Nanobody variants against a PIN family toxin

A tryptophan on a helix studded with charged residues was the most distinctive feature of this site on the target, a putative PIN family toxin component of a toxin-antitoxin system. All structures and binding effects described here came from computation, not experiment.

Target sequence: MRLVVDTNLIVSGLIWGGTPFQLLTRIECGQDILFVSRDMLLELQNVLNYPKIASVLARRHVSWDDLVRWAIEKSTLIVPKPLPNTVISEDPSDDKFLACAKACCADFLVSGDRHLLKLRVWERIPIVSASDYIKFKI

Starting nanobody: QVQLQESGGGLVQAGGSLRLSCAASGTTSGIYFRGWYRQAPGKERELVAGINTFDGLAYADSVKSRFTISRDNAKNTVYLQMNSLKPEDTAVYYCAAMRLTGERSTYWGQGTQVTVSS

Folding the sequences together gives this model.
Amino acid sequence: MRLVVDTNLIVSGLIWGGTPFQLLTRIECGQDILFVSRDMLLELQNVLNYPKIASVLARRHVSWDDLVRWAIEKSTLIVPKPLPNTVISEDPSDDKFLACAKACCADFLVSGDRHLLKLRVWERIPIVSASDYIKFKI
Amino acid sequence: QVQLQESGGGLVQAGGSLRLSCAASGTTSGIYFRGWYRQAPGKERELVAGINTFDGLAYADSVKSRFTISRDNAKNTVYLQMNSLKPEDTAVYYCAAMRLTGERSTYWGQGTQVTVSS
Repeated sequence: MRLVVDTNLIVSGLIWGGTPFQLLTRIECGQDILFVSRDMLLELQNVLNYPKIASVLARRHVSWDDLVRWAIEKSTLIVPKPLPNTVISEDPSDDKFLACAKACCADFLVSGDRHLLKLRVWERIPIVSASDYIKFKI
Repeated sequence: QVQLQESGGGLVQAGGSLRLSCAASGTTSGIYFRGWYRQAPGKERELVAGINTFDGLAYADSVKSRFTISRDNAKNTVYLQMNSLKPEDTAVYYCAAMRLTGERSTYWGQGTQVTVSS
């Protein structure tokens, strides 16, 4: 499947585990194709440098740039056009995931964000949780 | 380069238990992920259980509560404790080790057969 995955889900899978980690292993094994944009990669870098997360990385001697490089190596980079209008008024920065999903003709946008999930489908692209996606593919 | 050696497979009756081991040798610094995959004939290789360097865990839904992954960093070894085995668990089990980046980022063991008889 062609996937766009929100930044917090990627961080959760890389560090905390659970169903987000299951999703990332499907990408690792080539069972799903991850698409990212430069804005998504920049957001990932910023989140990984948040003091709480940076301390977790430092304790295990993992650099944030190795995790960003993982995302670059395991994904296909897309250069989306900006959306003509704000879609997620509560958090307009989440429009970057919608723009990427439209540009790559994603099969799914996978997110834990309540504002994205409540759309259910946007421009024929389903928006689902990681657990619902994994149950669909199992 | 990393070499992985599985052990502990075999034949067991349904409801029984096995413990798989995967010892890693070679250049093991930078290993981010250790885990177990399985493949039954005619099926895709699937994740069974994984552990990352942060002790984050993942389990396939079909094995949750029955299987437990653990590691011993001093021995460079990961374990898969498999309880309440079912005939559907019959497969070749592969251990895996993955770096985050680099040309040869994924390493596989040779596989160990697990057969669960009814």

Numbering ran sequentially along each chain, not by an antibody scheme. At the start, binder Leu100 in CDR3 lay against that tryptophan, target Trp70, while CDR2 met target Ile15, Phe21 and Arg60. Each variant was built on and compared with the template, the best design so far.

I51V made no appreciable difference to predicted binding. In CDR2, isoleucine and valine alike only grazed target Phe21, so there was probably little packing to lose. The starting design remained the template.

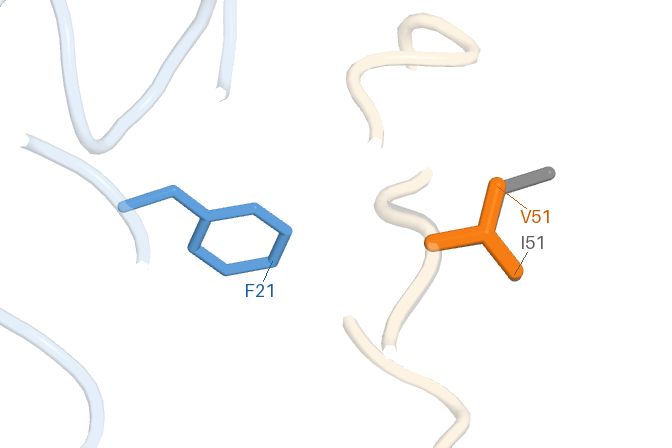
I51V beside target Phe21, with the old side chain gray, the new one orange and target residues blue. Here and below, any dashes link polar atoms that lie close in one sampled model; some don't hold up in repeat predictions, and the text doesn't count them.

Y32H/T101V/E103P gave a predicted gain and became the template. Binder His32 kept the tyrosine's hydrogen bond to the target Leu14 backbone, though not its packing there. Binder Thr101 had rested against target Arg69 and Glu73, whereas Val101 met Asp66 and Arg69. Binder position 103 had no lasting contact either way, and binder Thr53 gained packing against target Arg60. Proline may have stiffened CDR3, but no single substitution could be credited.

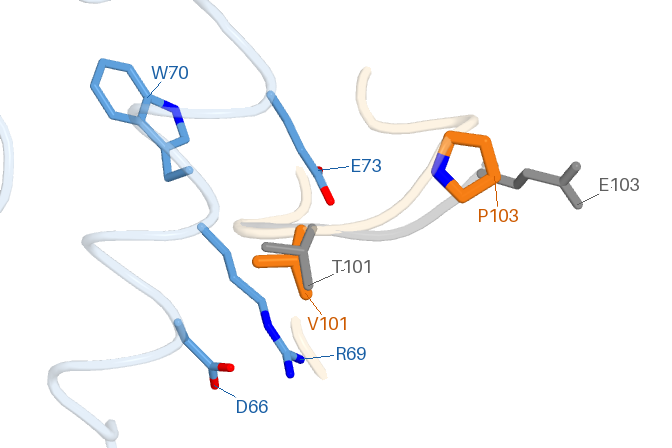
T101V and E103P with target Asp66, Arg69, Trp70 and Glu73.

F54S/L100N/V101K was predicted to weaken binding greatly and was dropped. The complex could not be modelled reliably. In the template, binder Phe54 had nestled among target Ile15, Val56, Leu57, Arg60 and Val62, and binder Leu100 against target Asp66, Leu67 and Trp70. Smaller polar residues probably suited these largely hydrophobic patches poorly, and the new lysine may have been repelled by target Arg69.

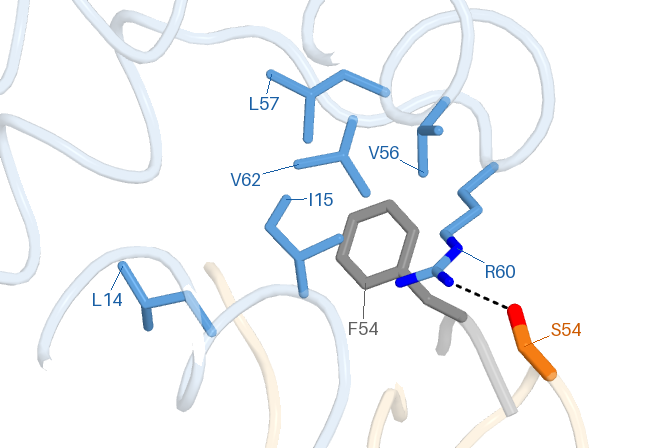
F54S with target Ile15, Val56, Leu57, Arg60 and Val62.

F33T/R34M/M98H was predicted to be helpful and was carried forward. In CDR1, Thr33 still touched target Phe21 but gave up the phenylalanine's contact with target Thr25, which binder Leu47 picked up. Neither residue at binder position 34 engaged the target, and binder His98 lay against target Glu28 as methionine had. A polar ring plausibly suited that acidic neighbour better, although this variant did not separate the three effects.

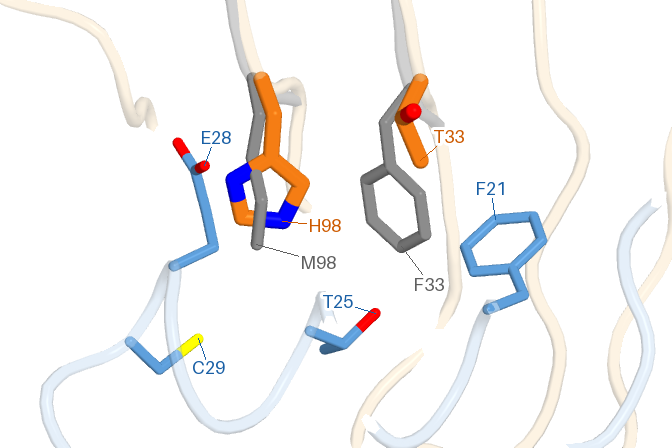
F33T and M98H with target Phe21, Thr25, Glu28 and Cys29.

G50L/G56E/L100Y brought a large predicted loss and was set aside. No trustworthy placement emerged, so the new contacts were unknown. Both binder glycines had skimmed target Phe21, with Gly56 also close to target Ile15, Trp16 and Gly17. There may have been too little room for side chains there, or for tyrosine where binder Leu100 had met target Leu67 and Trp70.

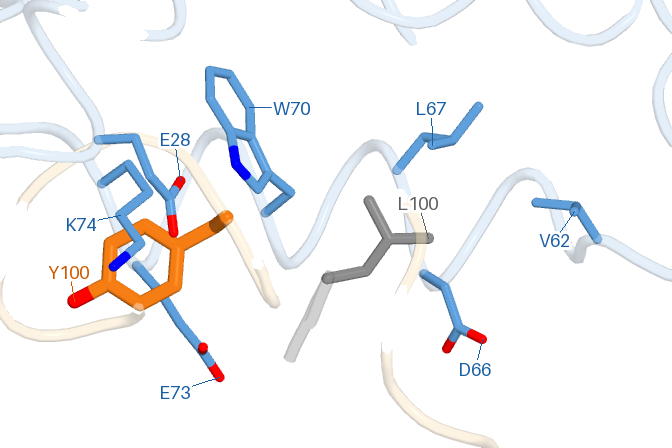
L100Y laid onto the earlier design's pose, with target Val62, Asp66, Leu67 and Trp70.

N52D/G56P/T106K was predicted to be very harmful and was not kept. Its binding geometry was also uncertain. Binder Asn52 had hydrogen-bonded to the backbone of target Leu14 and Ile15, and aspartate lacks the amide that can donate such bonds. Proline could have distorted CDR2, while binder Thr106 had only brushed target Glu28. The cause remained unresolved.

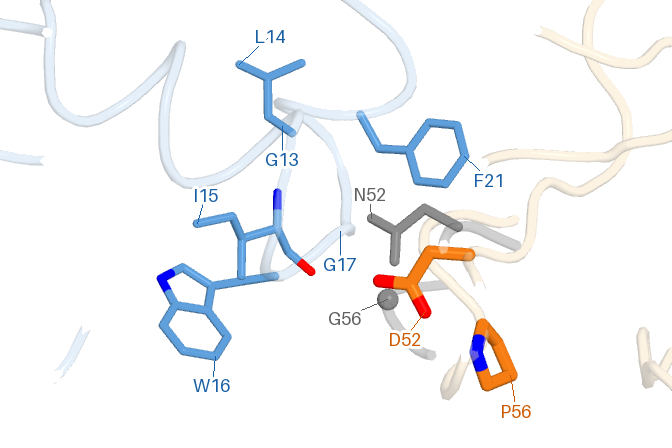
N52D and G56P laid onto the earlier design's pose, with target Leu14, Ile15, Trp16 and Phe21.

T28I/H32Y/S105T left predicted binding about level, and the template stood. Binder position 28 stayed free of the target, Tyr32 bonded to and packed against target Leu14 as histidine did in this template, and binder Thr105 preserved serine's hydrogen bond to target Lys74. The backbone bond from binder Gly102 to target Glu73 disappeared without evident net cost.

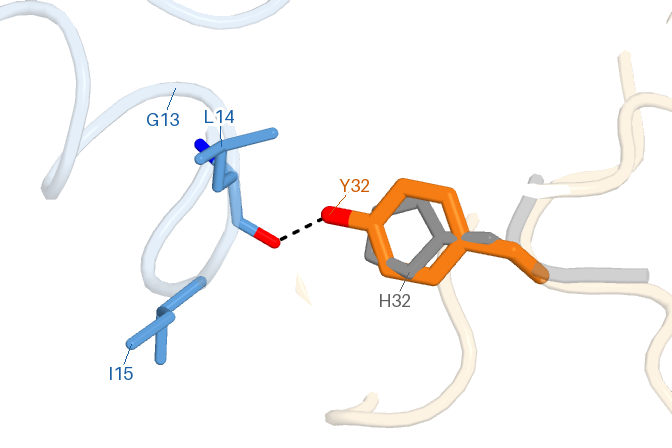
H32Y with target Gly13, Leu14 and Ile15.

Y59H was predicted to be harmless, but offered no gain and was not adopted. This binder position hydrogen-bonded to target Gln22 through its backbone before and after, which probably explained the tolerance.

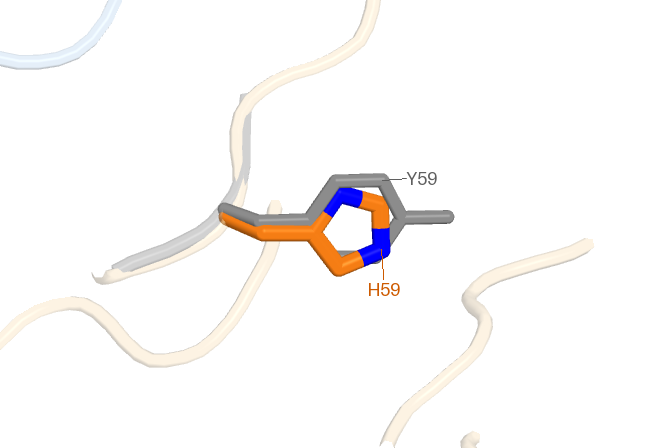
Y59H, with no target residue close enough to be drawn.

T53D/Y59S/L100F produced a large predicted loss and was discarded. Binder positions 53 and 59 retained their backbone bonds to target Arg60 and Gln22, respectively. Binder Phe100 touched target Asp66 as well as Leu67 and Trp70, and binder His98 gained a hydrogen bond to target Glu28, but binder His32 lost its bond to target Leu14. The bulkier ring may have shifted the fit, though the other substitutions could have contributed.

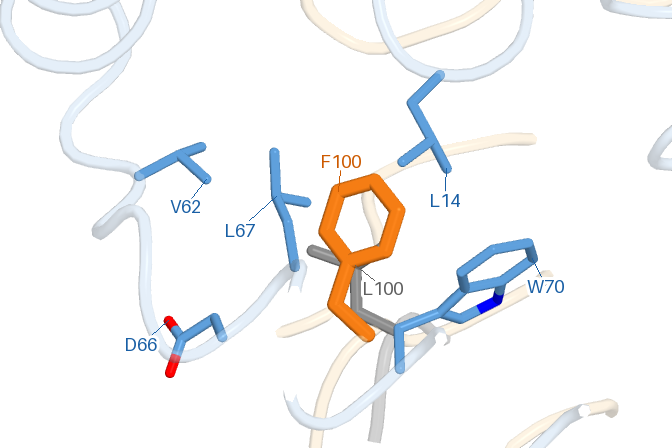
L100F with target Leu14, Val62, Asp66, Leu67 and Trp70.

T28I alone was predicted to be neutral, leaving the template unchanged. Neither threonine nor isoleucine at this CDR1 position made a persistent contact with the target.

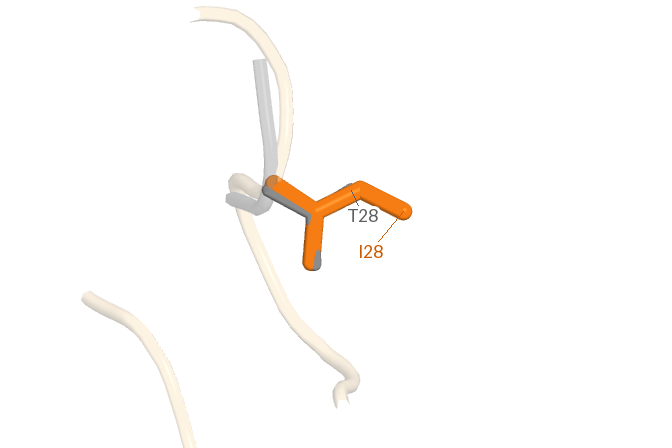
T28I, with no target residue near enough to show.

S105Y was predicted to strengthen binding and gave the new template. Binder Ser105 had hydrogen-bonded to target Lys74, whereas Tyr105 held no stable contact. Instead, the backbones of binder Arg99 and Leu100 bonded to that lysine, and binder Arg104 settled against target Glu28, while binder Trp108 left target Cys29. The benefit therefore seemed indirect, perhaps arising from a rearranged CDR3.

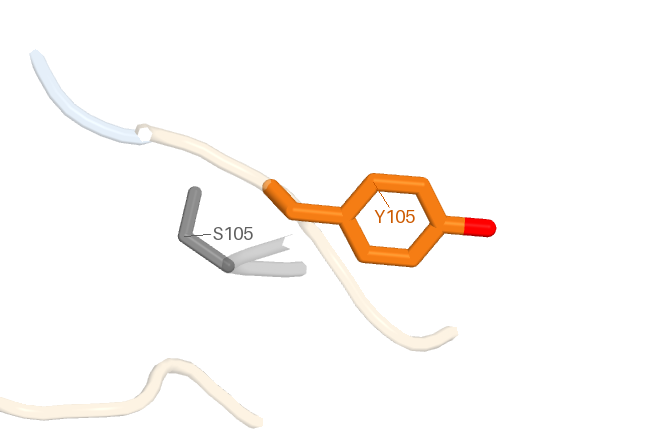
S105Y, with the old binder laid onto the new pose and no target residue close enough to be drawn.

L100S caused a large predicted loss and was rejected. Binder Leu100 had packed against target Asp66, Leu67 and Trp70, but serine scarcely reached Asp66 and Trp70. The CDR3 backbone bonds to target Lys74 and Glu73 also went, and new contacts, including binder Tyr105 against those two residues, did not compensate. Leucine's hydrophobic bulk apparently anchored the loop.

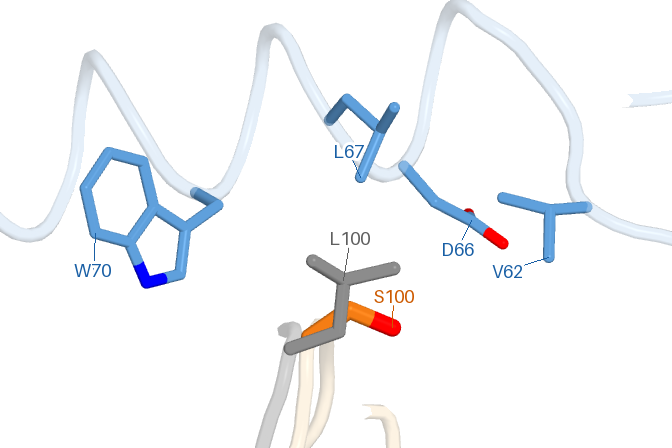
L100S with target Val62, Asp66, Leu67 and Trp70.

H98F was predicted to be harmful, so histidine stayed. Both rings lay against target Glu28, but with phenylalanine the backbone bonds from binder Arg99 and Leu100 to target Lys74 vanished, as did binder Val101's contact with target Arg69. Framework residues gained contacts with target Gln31. A nonpolar ring beside the carboxylate may have unsettled CDR3.

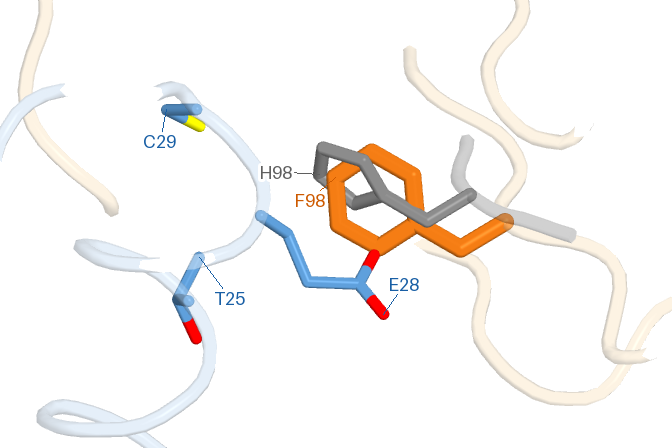
H98F with target Thr25, Glu28 and Cys29.

D55G/H98F/V101S was predicted to weaken binding sharply and was abandoned. Glycine removed the salt bridge between binder Asp55 and target Arg60. Binder Ser101 only grazed target Asp66, where valine had packed against Asp66 and Arg69. Binder Phe98 still met target Glu28, and the backbone bonds to target Lys74 were again missing. The loss exceeded that of H98F alone, suggesting a further cost from one or both added substitutions.

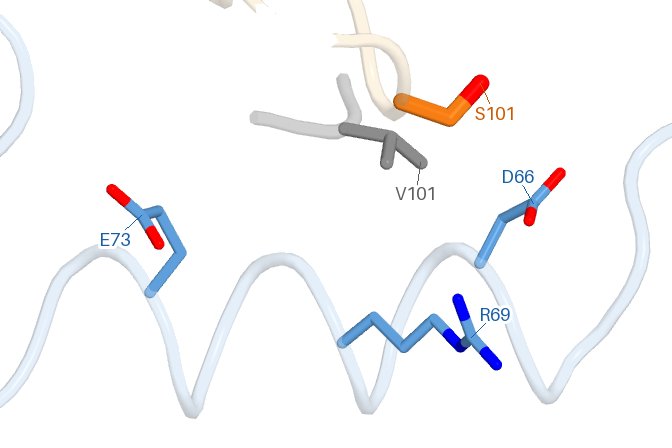
V101S with target Asp66, Arg69 and Glu73.

F54Y led to a large predicted loss, and phenylalanine was retained. Binder Tyr54 still touched target Ile15, Arg60 and Val62, but no longer Val56 or Leu57. Its backbone gained a bond to target Arg60, while binder Thr53 lost its own and binder Asp55 lost the salt bridge. The hydrophobic pocket probably could not accommodate the hydroxyl without displacing CDR2.

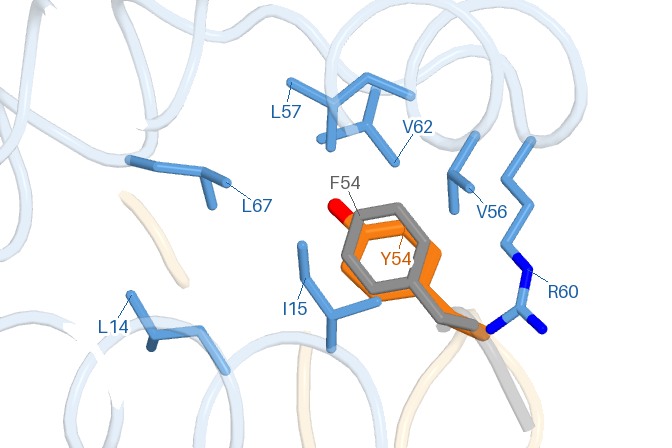
F54Y with target Ile15, Val56, Leu57, Arg60 and Val62.

L100Y on its own was predicted to be very harmful and was not carried forward. Tyrosine kept leucine's packing partners and added target Val62, yet the backbone bonds to target Lys74 were lost, and binder His32 left target Leu14 for Glu28. As with phenylalanine here, an oversized ring seemed to disturb the surrounding interface.

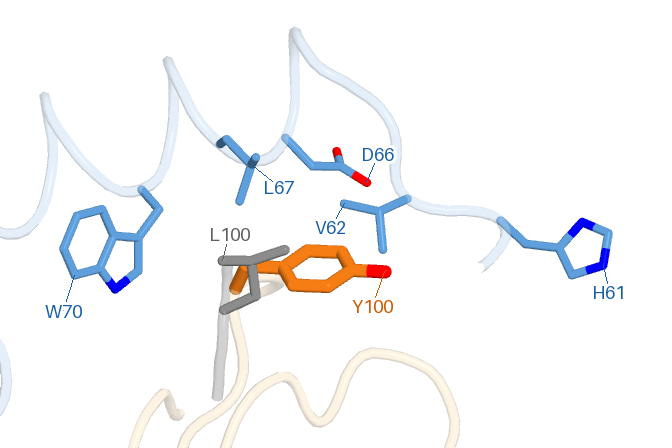
L100Y with target His61, Val62, Asp66, Leu67 and Trp70.

H98M, a return to the starting residue, gave a predicted loss and was not kept. Methionine packed against target Glu28 as histidine had, but the backbone bonds to target Lys74 and binder His32's packing against target Leu14 were gone. Together with H98F, this suggested that histidine's polarity or shape helped position CDR3.

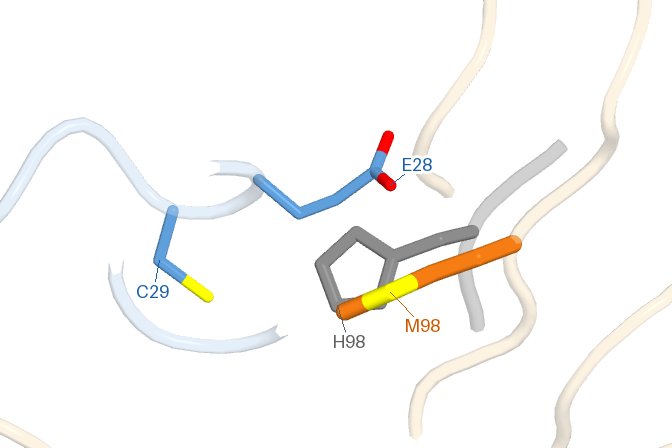
H98M with target Glu28 and Cys29.

The best design overall carried Y32H/F33T/R34M/M98H/T101V/E103P/S105Y. It showed a large predicted gain over the start, with a confidently modelled interface.

Final nanobody: QVQLQESGGGLVQAGGSLRLSCAASGTTSGIHTMGWYRQAPGKERELVAGINTFDGLAYADSVKSRFTISRDNAKNTVYLQMNSLKPEDTAVYYCAAHRLVGPRYTYWGQGTQVTVSS

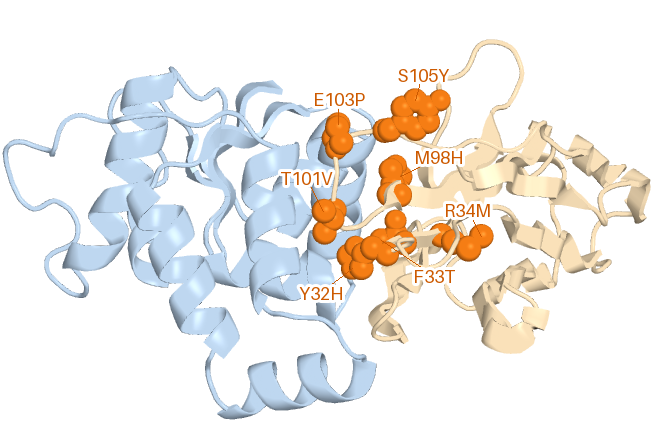
The final complex, with the target pale blue, the binder pale orange and side chains that differ from the start as orange spheres.

The predictions favored a binder with two closely fitted hydrophobic anchors: phenylalanine at 54, in the pocket formed by target Ile15, Val56, Leu57, Arg60 and Val62, and leucine at 100, against target Leu67 and Trp70. They also favored histidine at binder position 98, beside target Glu28, and tyrosine at 105, a pairing that accompanied CDR3 backbone bonds to target Lys74. Binder Asn52 against the target backbone, acidic Asp55 opposite target Arg60, Val101 and the glycines at 50 and 56 looked worth keeping, although they were changed only in combinations. Binder positions 28, 51 and 59 tolerated the single substitutions tried. The changes to avoid, by these predictions, were an added hydroxyl at 54, a small polar or large aromatic residue at 100, and phenylalanine or methionine at 98.